# Mutating a nanobody against a bacterial cyclophilin-like protein

The target is a bacterial cyclophilin-like domain-containing protein.

Target sequence: MPLMPQTTFAQQQTPSNGQERGMNISMLAGDKVVTFHLEDSATTRDFVAMLPLELRLEDYAATEKIGTLPRKLDVSGAAAGSTPVEGDIAYYAPWGNLAIYHKGFEYSPGLVRLGRIKSGIETIRKPGAVAVRFEVTKD

Starting nanobody, numbered sequentially along the chain: QVQLVESGGGLVRTGGSLRLSCAASGSLSDDYETKWYRQAPGLQREWIATIVNEDFTAYASSVEGRFTGSRENEETVYLYLNNLEPEDTAVYYCEVGLKWSKRRYWGQGTQVTVSS

Predicted starting complex, target first:
């Protein structure tokens, strides 16, 4: 096969990176940072529209940290529930809370997966309530 | 502390029905969920139902369409078992998870035995 000549180089980051940067978020917990990548959905867009957001996260069920959101999120098009795995960030519609998993848990009706932890899961595993701030991550 | 007591188990013939209840030692908050499990002899405990409210319920495929959970009041949750088969023989447990206390509580279980 002949080689394809490359007559020009162009940066390929600008158009596609803009949408993906809008879906990456950071959680600040004191001097620690946890980063997440969110799926594109009505629910994640509604959550991102609330940022920046301060919450108090608390341990629940030895599997997750939770924090009540100031309002309910739009769950249009979401599945009826999900089975969380380690590293999931999700919205629990019945209670109106964010849930960040450091261990898997059984199927939960009304649990809407938002995305995944990219880095910093040890901050989620550490026992104890924590005051945090969620922000859109800038690249 | 919340203490849970399951009741309503017993011996029933194949095709029969039972109503299990899960009674709390005090008022449960509106912000709670109830899960039902069962454990047959020699097997691992199996999740069978989750009841948060009328809009958020789920059942294991092994019991869907036959078992129905409902919240009676602030202190009692029911699980209706219909069209029972011998394979449904187990000890049935309820678990309640409270949002505000971040605690989960278990009952001691009630035996269901389904005869041929």
């Amino acid at each position: 096969m002949p080689l394809m000549p490359q007559t020009t180089f162009a940066q390929q980051q600008t158009p596609s990176n803009g949408q993906e940067r809008g879906m990456n978020i950071s959680m600040l917990a004191g001097d620690k940072v946890v980063t997440f990548h969110l799926e594109d959905s009505a629910t994640t867009r509604d959550f991102v529209a609330m940022l920046p957001l301060e919450l108090r996260l608390e341990d629940y069920a030895a599997t997750e940290k939770i924090g009540t959101l100031p309002r309910k999120l739009d769950v249009s098009g979401a599945a009826a529930g999900s089975t969380p795995v380690e590293g999931d960030i999700a919205y629990y519609a019945p209670w109106g809370n964010l849930a960040i998993y450091h261990k898997g848990f059984e199927y939960s009706p009304g649990l809407v997966r938002l995305g995944r932890i990219k880095s910093g899961i040890e901050t989620i595993r550490k026992p104890g309530a924590v005051a945090v701030r969620f922000e859109v991550t800038k690249d | 502390q919340v203490q849970l007591v399951e009741s309503g188990g017993g011996l029933v013939r194949t095709g029969g029905s039972l109503r299990l209840s899960c009674a709390a030692s005090g008022s449960l908050s509106d912000d709670y969920e109830t899960k039902w499990y069962r454990q047959a002899p020699g097997l691992q405990r199996e999740w069978i139902a989750t009841i948060v409210n009328e809009d958020f319920t789920a059942y294991a495929s092994s019991v869907e369409g036959r078992f129905t959970g409902s919240r009676e009041n602030e202190e009692t949750v029911y699980l209706y078992l219909n069209n029972l088969e011998p394979e449904d023989t187990a000890v049935y447990y309820c678990e309640v998870g409270l949002k505000w206390s971040k605690r989960r509580y278990w009952g001691q279980g009630t035996q269901v035995t389904v005869s041929s």

Every structure and outcome here is a computed prediction, and none rests on a binding measurement.

## L98R

If L98R is introduced, predicted binding suffers. The binder's L98, in CDR3, only grazes the target's Y60 and W95. Arginine puts a long, charged side chain in place of a compact hydrophobic one, which may disturb the loop beside these aromatic rings. The mutant cannot be placed reliably on the target, so its contacts are unknown.

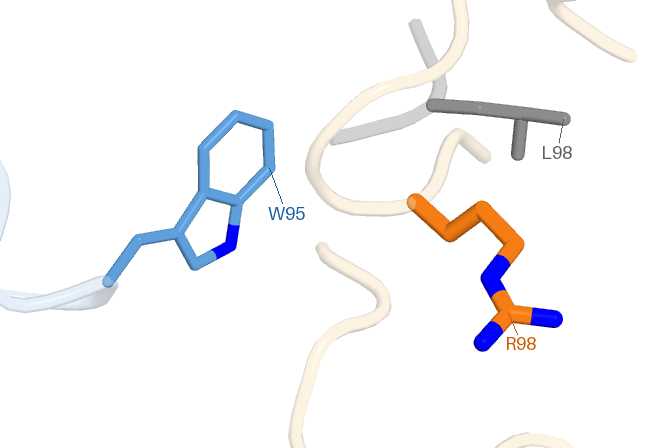
L98R near the target's W95, with the old side chain in gray, the new one in orange and the target in blue. In every panel, a dashed line is a polar contact in that particular model; the text follows the consensus of the predictions, so the two can differ.

## G97K

The G97K mutant, modelled with the target, appears to be a weaker binder. The binder's G97, also in CDR3, makes only glancing contact with the target's Y60 and W95, and the lysine mutant finds no dependable binding position. Glycine takes up little room and allows unusual backbone angles, and the loop may need either property.

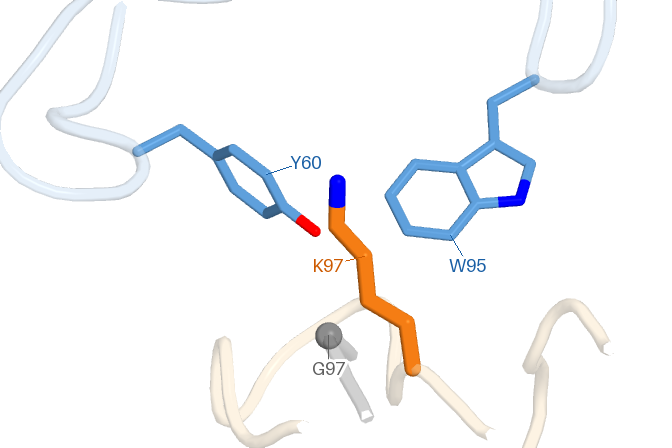
G97K with the target's Y60 and W95.

## K102L

With K102L, the nanobody is predicted to bind less readily. The binder's K102, in CDR3, lies against the target's strand residues E58, Y60 and I66 and forms a salt bridge with E58. Leucine offers hydrocarbon surface but no charge and less reach. The modelled complex becomes uncertain, plausibly because that salt bridge helps anchor the loop.

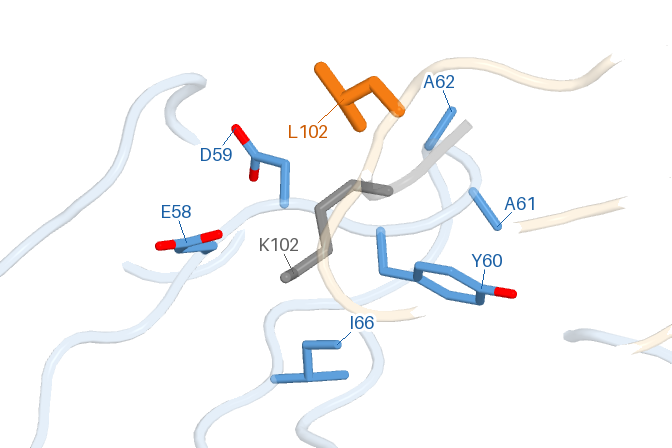
K102L beside the target's E58, Y60, I66 and neighboring residues.

## T57I

Predicted binding moves upward after T57I, making this the best design so far. The binder's T57, in CDR2, brushes the target's P109, whereas isoleucine keeps no consistent contact with the target. Elsewhere, the binder's W47 gains contact with that proline, and its F56 loses contact with the target's A93. The benefit therefore seems indirect, perhaps a change in how CDR2 sits. T57I is carried forward.

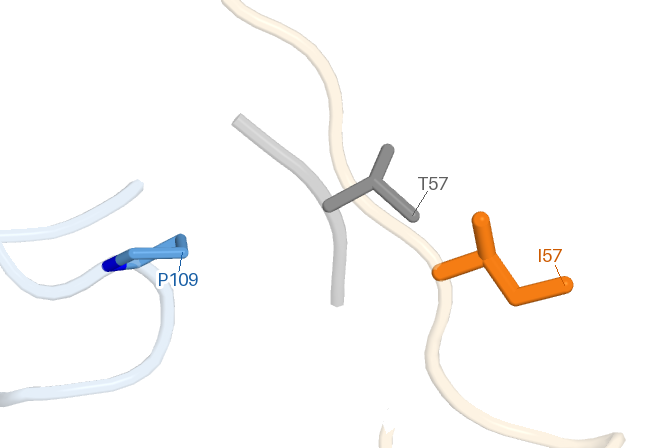
T57I near the target's P109.

## L98N

If L98N is added, the prediction is for poorer binding. In the best design so far, the backbone of the binder's L98 hydrogen-bonds to the target's Y60. Asparagine could in principle keep a backbone bond, yet the mutant has no trustworthy placement. Together with L98R, this suggests that a nonpolar side chain helps hold this part of CDR3 in shape.

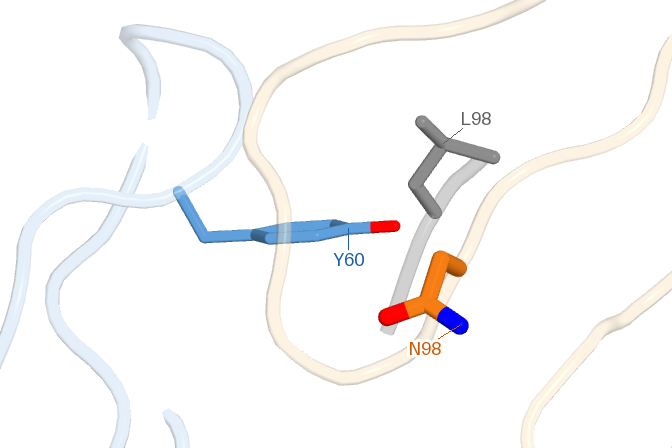
L98N beside the target's Y60.

## L98W + K99V + R104W

The L98W + K99V + R104W mutant is modelled as a much weaker binder. Before these CDR3 mutations, the binder's L98 backbone bonds to the target's Y60, its K99 rests on the target's W95, and its R104 lies against the target's Y60. Afterwards, no reliable arrangement emerges. Two positive charges are gone and two bulky rings are added, but this mutant alone cannot tell us which matters.

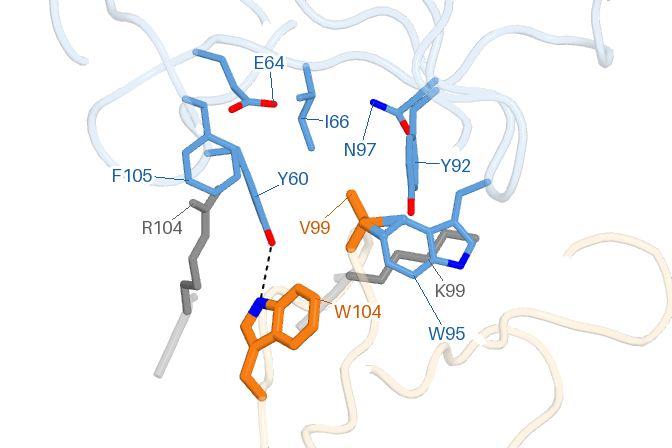
K99V and R104W among target residues including Y60, E64, W95 and F105.

## R104F

Carrying R104F, the nanobody is expected to bind less well. Phenylalanine keeps the contact that the binder's R104 makes with the target's Y60 and also reaches the target's A61, so the added contact brings no predicted gain. A possible reason is that the nearby target surface includes polar T63 and acidic E64, which suit arginine better than a nonpolar ring.

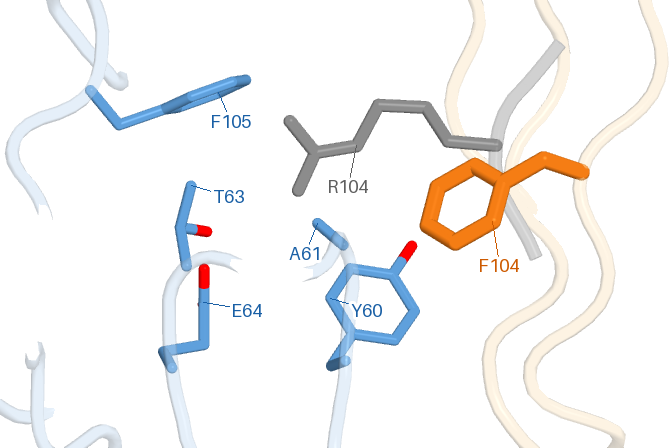
R104F with the target's Y60, A61, T63, E64 and F105.

## K99G + R103F + R104I

After K99G + R103F + R104I, predicted binding drops sharply. The binder's K99 normally leans on the target's W95, while its R103 skims the target's Y60 and its R104 sits against that ring. The mutant has no well-defined position on the target. Removing three positive charges from CDR3 may be costly near the target's E58 and E64, though the individual effects cannot be separated.

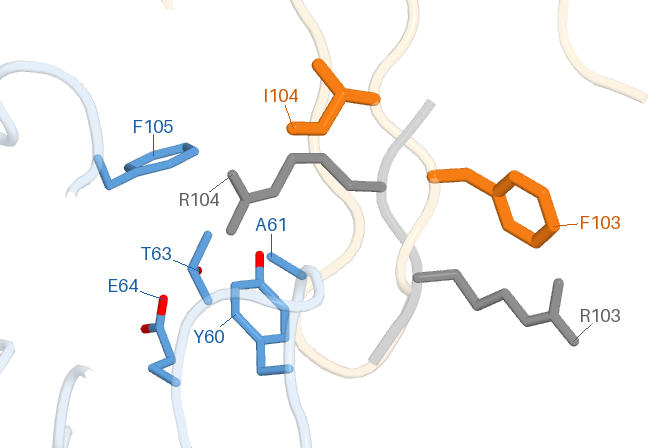
R104I and R103F near the target's Y60, A61, T63, E64 and F105.

## L98W

If L98W is introduced alone, predicted binding is severely impaired. The complex is too uncertain to show whether the binder's backbone still bonds to the target's Y60. Tryptophan is hydrophobic but far larger than leucine, so size probably matters here as well as polarity. This mutation could by itself account for the large predicted loss with L98W + K99V + R104W, although that does not clear the other two.

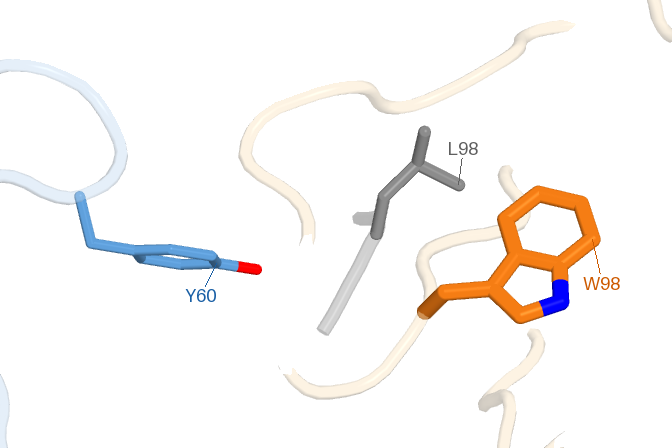
L98W beside the target's Y60.

## F56P + K99R + K102S

In the model, the F56P + K99R + K102S mutant looks like a far weaker binder. The binder's F56, in CDR2, covers the target's P94, P109 and G110. Its K99 contacts the target's W95, and its K102 pairs with the target's E58. Proline removes the aromatic ring and constrains the backbone, arginine keeps the charge with a broader tip, and serine cannot form a salt bridge. No credible complex results, and any of these could contribute.

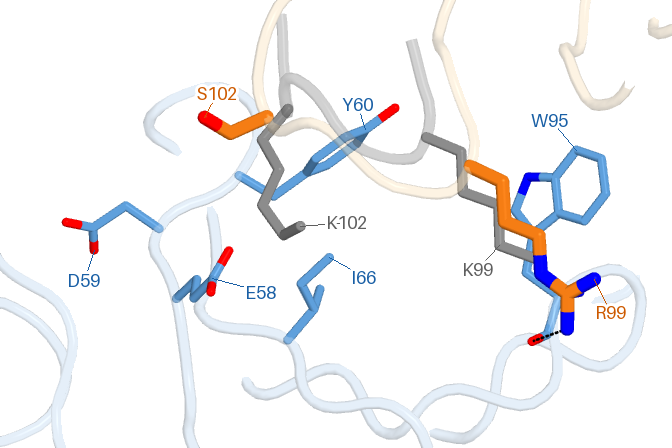
K102S and K99R with the target's E58, D59, Y60, I66 and W95.

## E33F + T50L + F56L

With E33F + T50L + F56L, the nanobody is predicted to bind much less readily. The binder's E33, in CDR1, hydrogen-bonds to the target's Y92 and contacts both Y92 and W95. In CDR2, the binder's T50 and F56 share the target's P109. Phenylalanine cannot make the glutamate's hydrogen bond, and the leucines reshape the surface facing the target's prolines. The mutant's placement is unresolved, leaving the responsible change unknown.

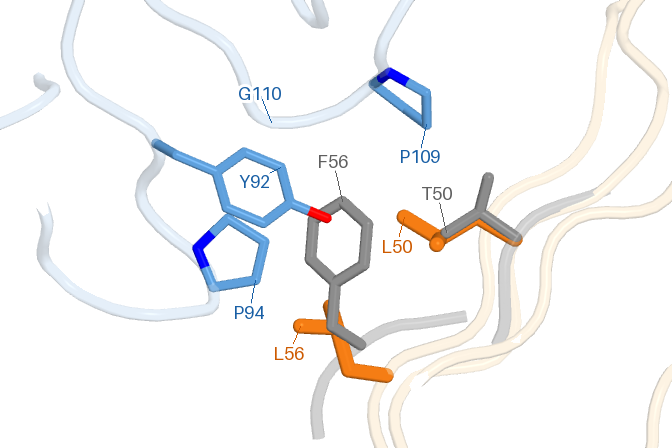
F56L and T50L, laid onto the earlier design's pose, with the target's Y92, P94, P109 and G110.

## F56I + L98Q + K99S

Modelled binding falls steeply after F56I + L98Q + K99S. The binder loses the ring at 56 that covers the target's P94, P109 and G110, and the long side chain at 99 that meets the target's W95. Position 98, whose backbone bonds to the target's Y60, turns polar. The mutant cannot be positioned with confidence. This fits the earlier results for polar residues at 98 without singling out that mutation.

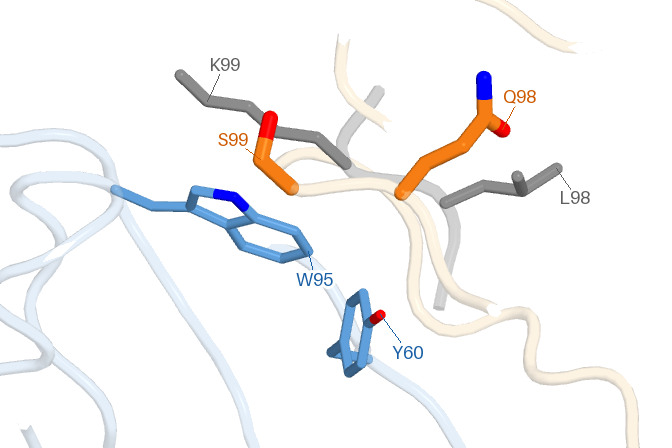
K99S and L98Q, laid onto the earlier design's pose, with the target's Y60 and W95.

## Y32F

If Y32F is introduced, predicted binding improves, and the mutant becomes the best design so far. This CDR1 position only brushes the target's W95, with or without the hydroxyl group. The gains appear in CDR3: the binder's K102 forms a backbone-to-backbone hydrogen bond with the target's A61, and its R104 contacts the target's A61 and hydrogen-bonds to T63. Removing the hydroxyl may let the loops settle differently. Y32F is kept alongside T57I.

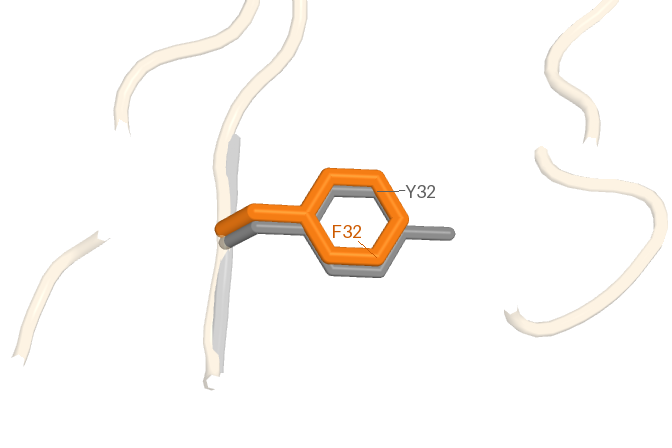
Y32F, with no target residue close enough to be drawn.

## E33R + L98F + R103T

The E33R + L98F + R103T mutant is computed to be a much poorer binder. It reverses the charge of the binder's E33, the hydrogen-bond partner of the target's Y92. It also places a ring at binder position 98 and shortens position 103, both next to the target's Y60. No dependable complex is found. Charge reversal and crowding like that suspected for L98W are both plausible causes.

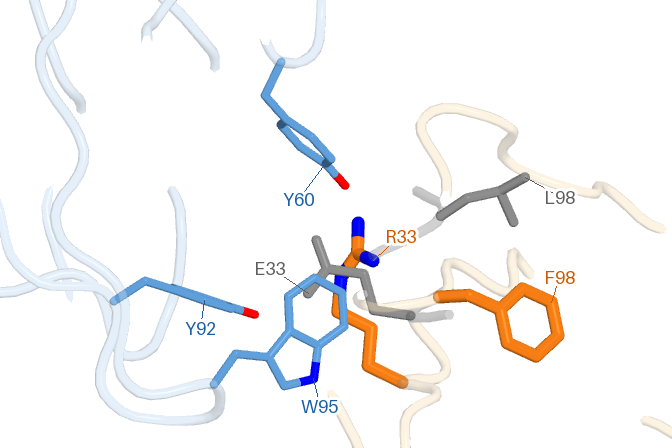
E33R and L98F with the target's Y60, Y92 and W95.

## D31N + L98I + W100E

With D31N + L98I + W100E, the nanobody is predicted to bind more readily, and all three mutations enter the best design so far. In CDR1, N31 begins to graze the target's W95, where D31 had no stable contact. The binder's I98 lacks leucine's backbone bond to the target's Y60 and only skims Y60 and W95. Its E100 gives up tryptophan's faint contact with the target's T68.

Meanwhile, the binder's K99 gains hydrogen bonds to the target's T68 and W95 backbone, and its framework Y37 gains one to the target's E106. Its K102 loses contact with the target's I66. The new bonds may outweigh the losses, but no single mutation can take the credit. Isoleucine does preserve the size and nonpolar character of leucine.

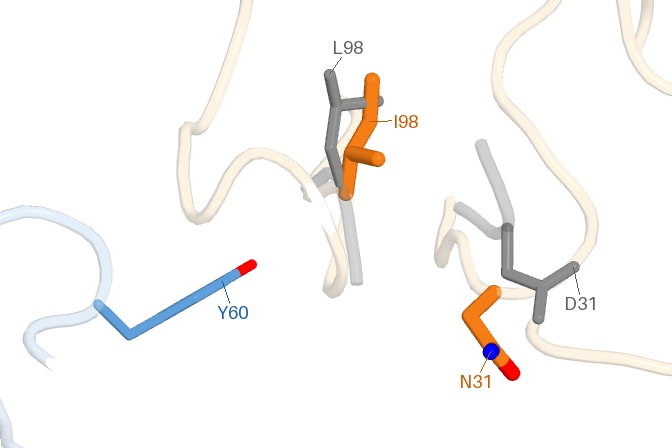
L98I and D31N, with the target's Y60.

## A58G

Predicted binding rises after A58G, which is kept in the best design so far. The binder's A58, in CDR2, rests against the target's P109, while glycine only lightly touches the target's Y107 and P109. Elsewhere, the binder's N31 settles against the target's W95, and its K35 contacts the target's F105 and hydrogen-bonds to the backbone of Y107.

In exchange, the binder's E33 no longer lies against the target's Y92, its Y37 loses the bond to the target's E106, and its W47 leaves the target's P109. Losing a methyl group may allow this target loop to seat differently.

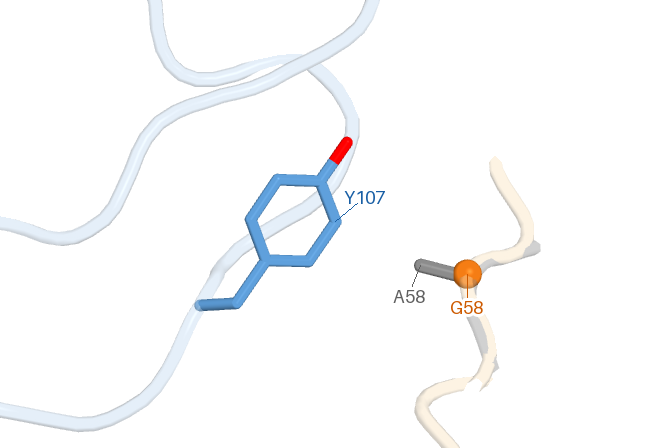
A58G near the target's Y107, with the old binder laid onto the new pose.

## The best design overall

The best design carries D31N + Y32F + T57I + A58G + L98I + W100E. It is predicted to bind far better than the starting nanobody, and its interface is modelled with confidence.

Final sequence: QVQLVESGGGLVRTGGSLRLSCAASGSLSDNFETKWYRQAPGLQREWIATIVNEDFIGYASSVEGRFTGSRENEETVYLYLNNLEPEDTAVYYCEVGIKESKRRYWGQGTQVTVSS

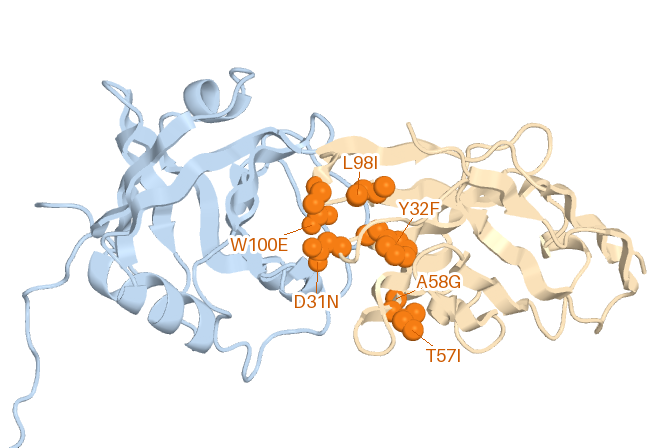
The whole final complex, with the target in pale blue, the binder in pale orange and the side chains that differ from the start as orange spheres.

## What this target wants from a binder

Along the target's strands, the predictions favor long, positively charged CDR3 side chains. The binder's K102 and R104 both lie against the target's Y60 and form salt bridges with its E58 and E64, respectively. A single hydrophobic replacement at either position lowers predicted binding.

Around the target's short helix, the favored design uses polar side chains that also provide contact surface. The binder's N31, E33 and K99 gather around the target's W95, with E33 bonding to the target's Y92 and K99 to its T68 and W95 backbone. The binder's aromatic F56, helped by T50 and V52, covers the target's P94 and P109. The binder's K35, Y37 and W47 hold the target loop from F105 to Y107. These preferences are less certain, since none of these positions is mutated alone.

At the margins, the predictions favor F32, I57 and G58 in the binder, apparently for their effects on other contacts. They also favor glycine over lysine at 97, and a medium-sized aliphatic residue at 98. The changes they advise against are polar, charged or bulky aromatic residues at 98, loss of positive charge at 102 or 104, and replacing several interface residues at once.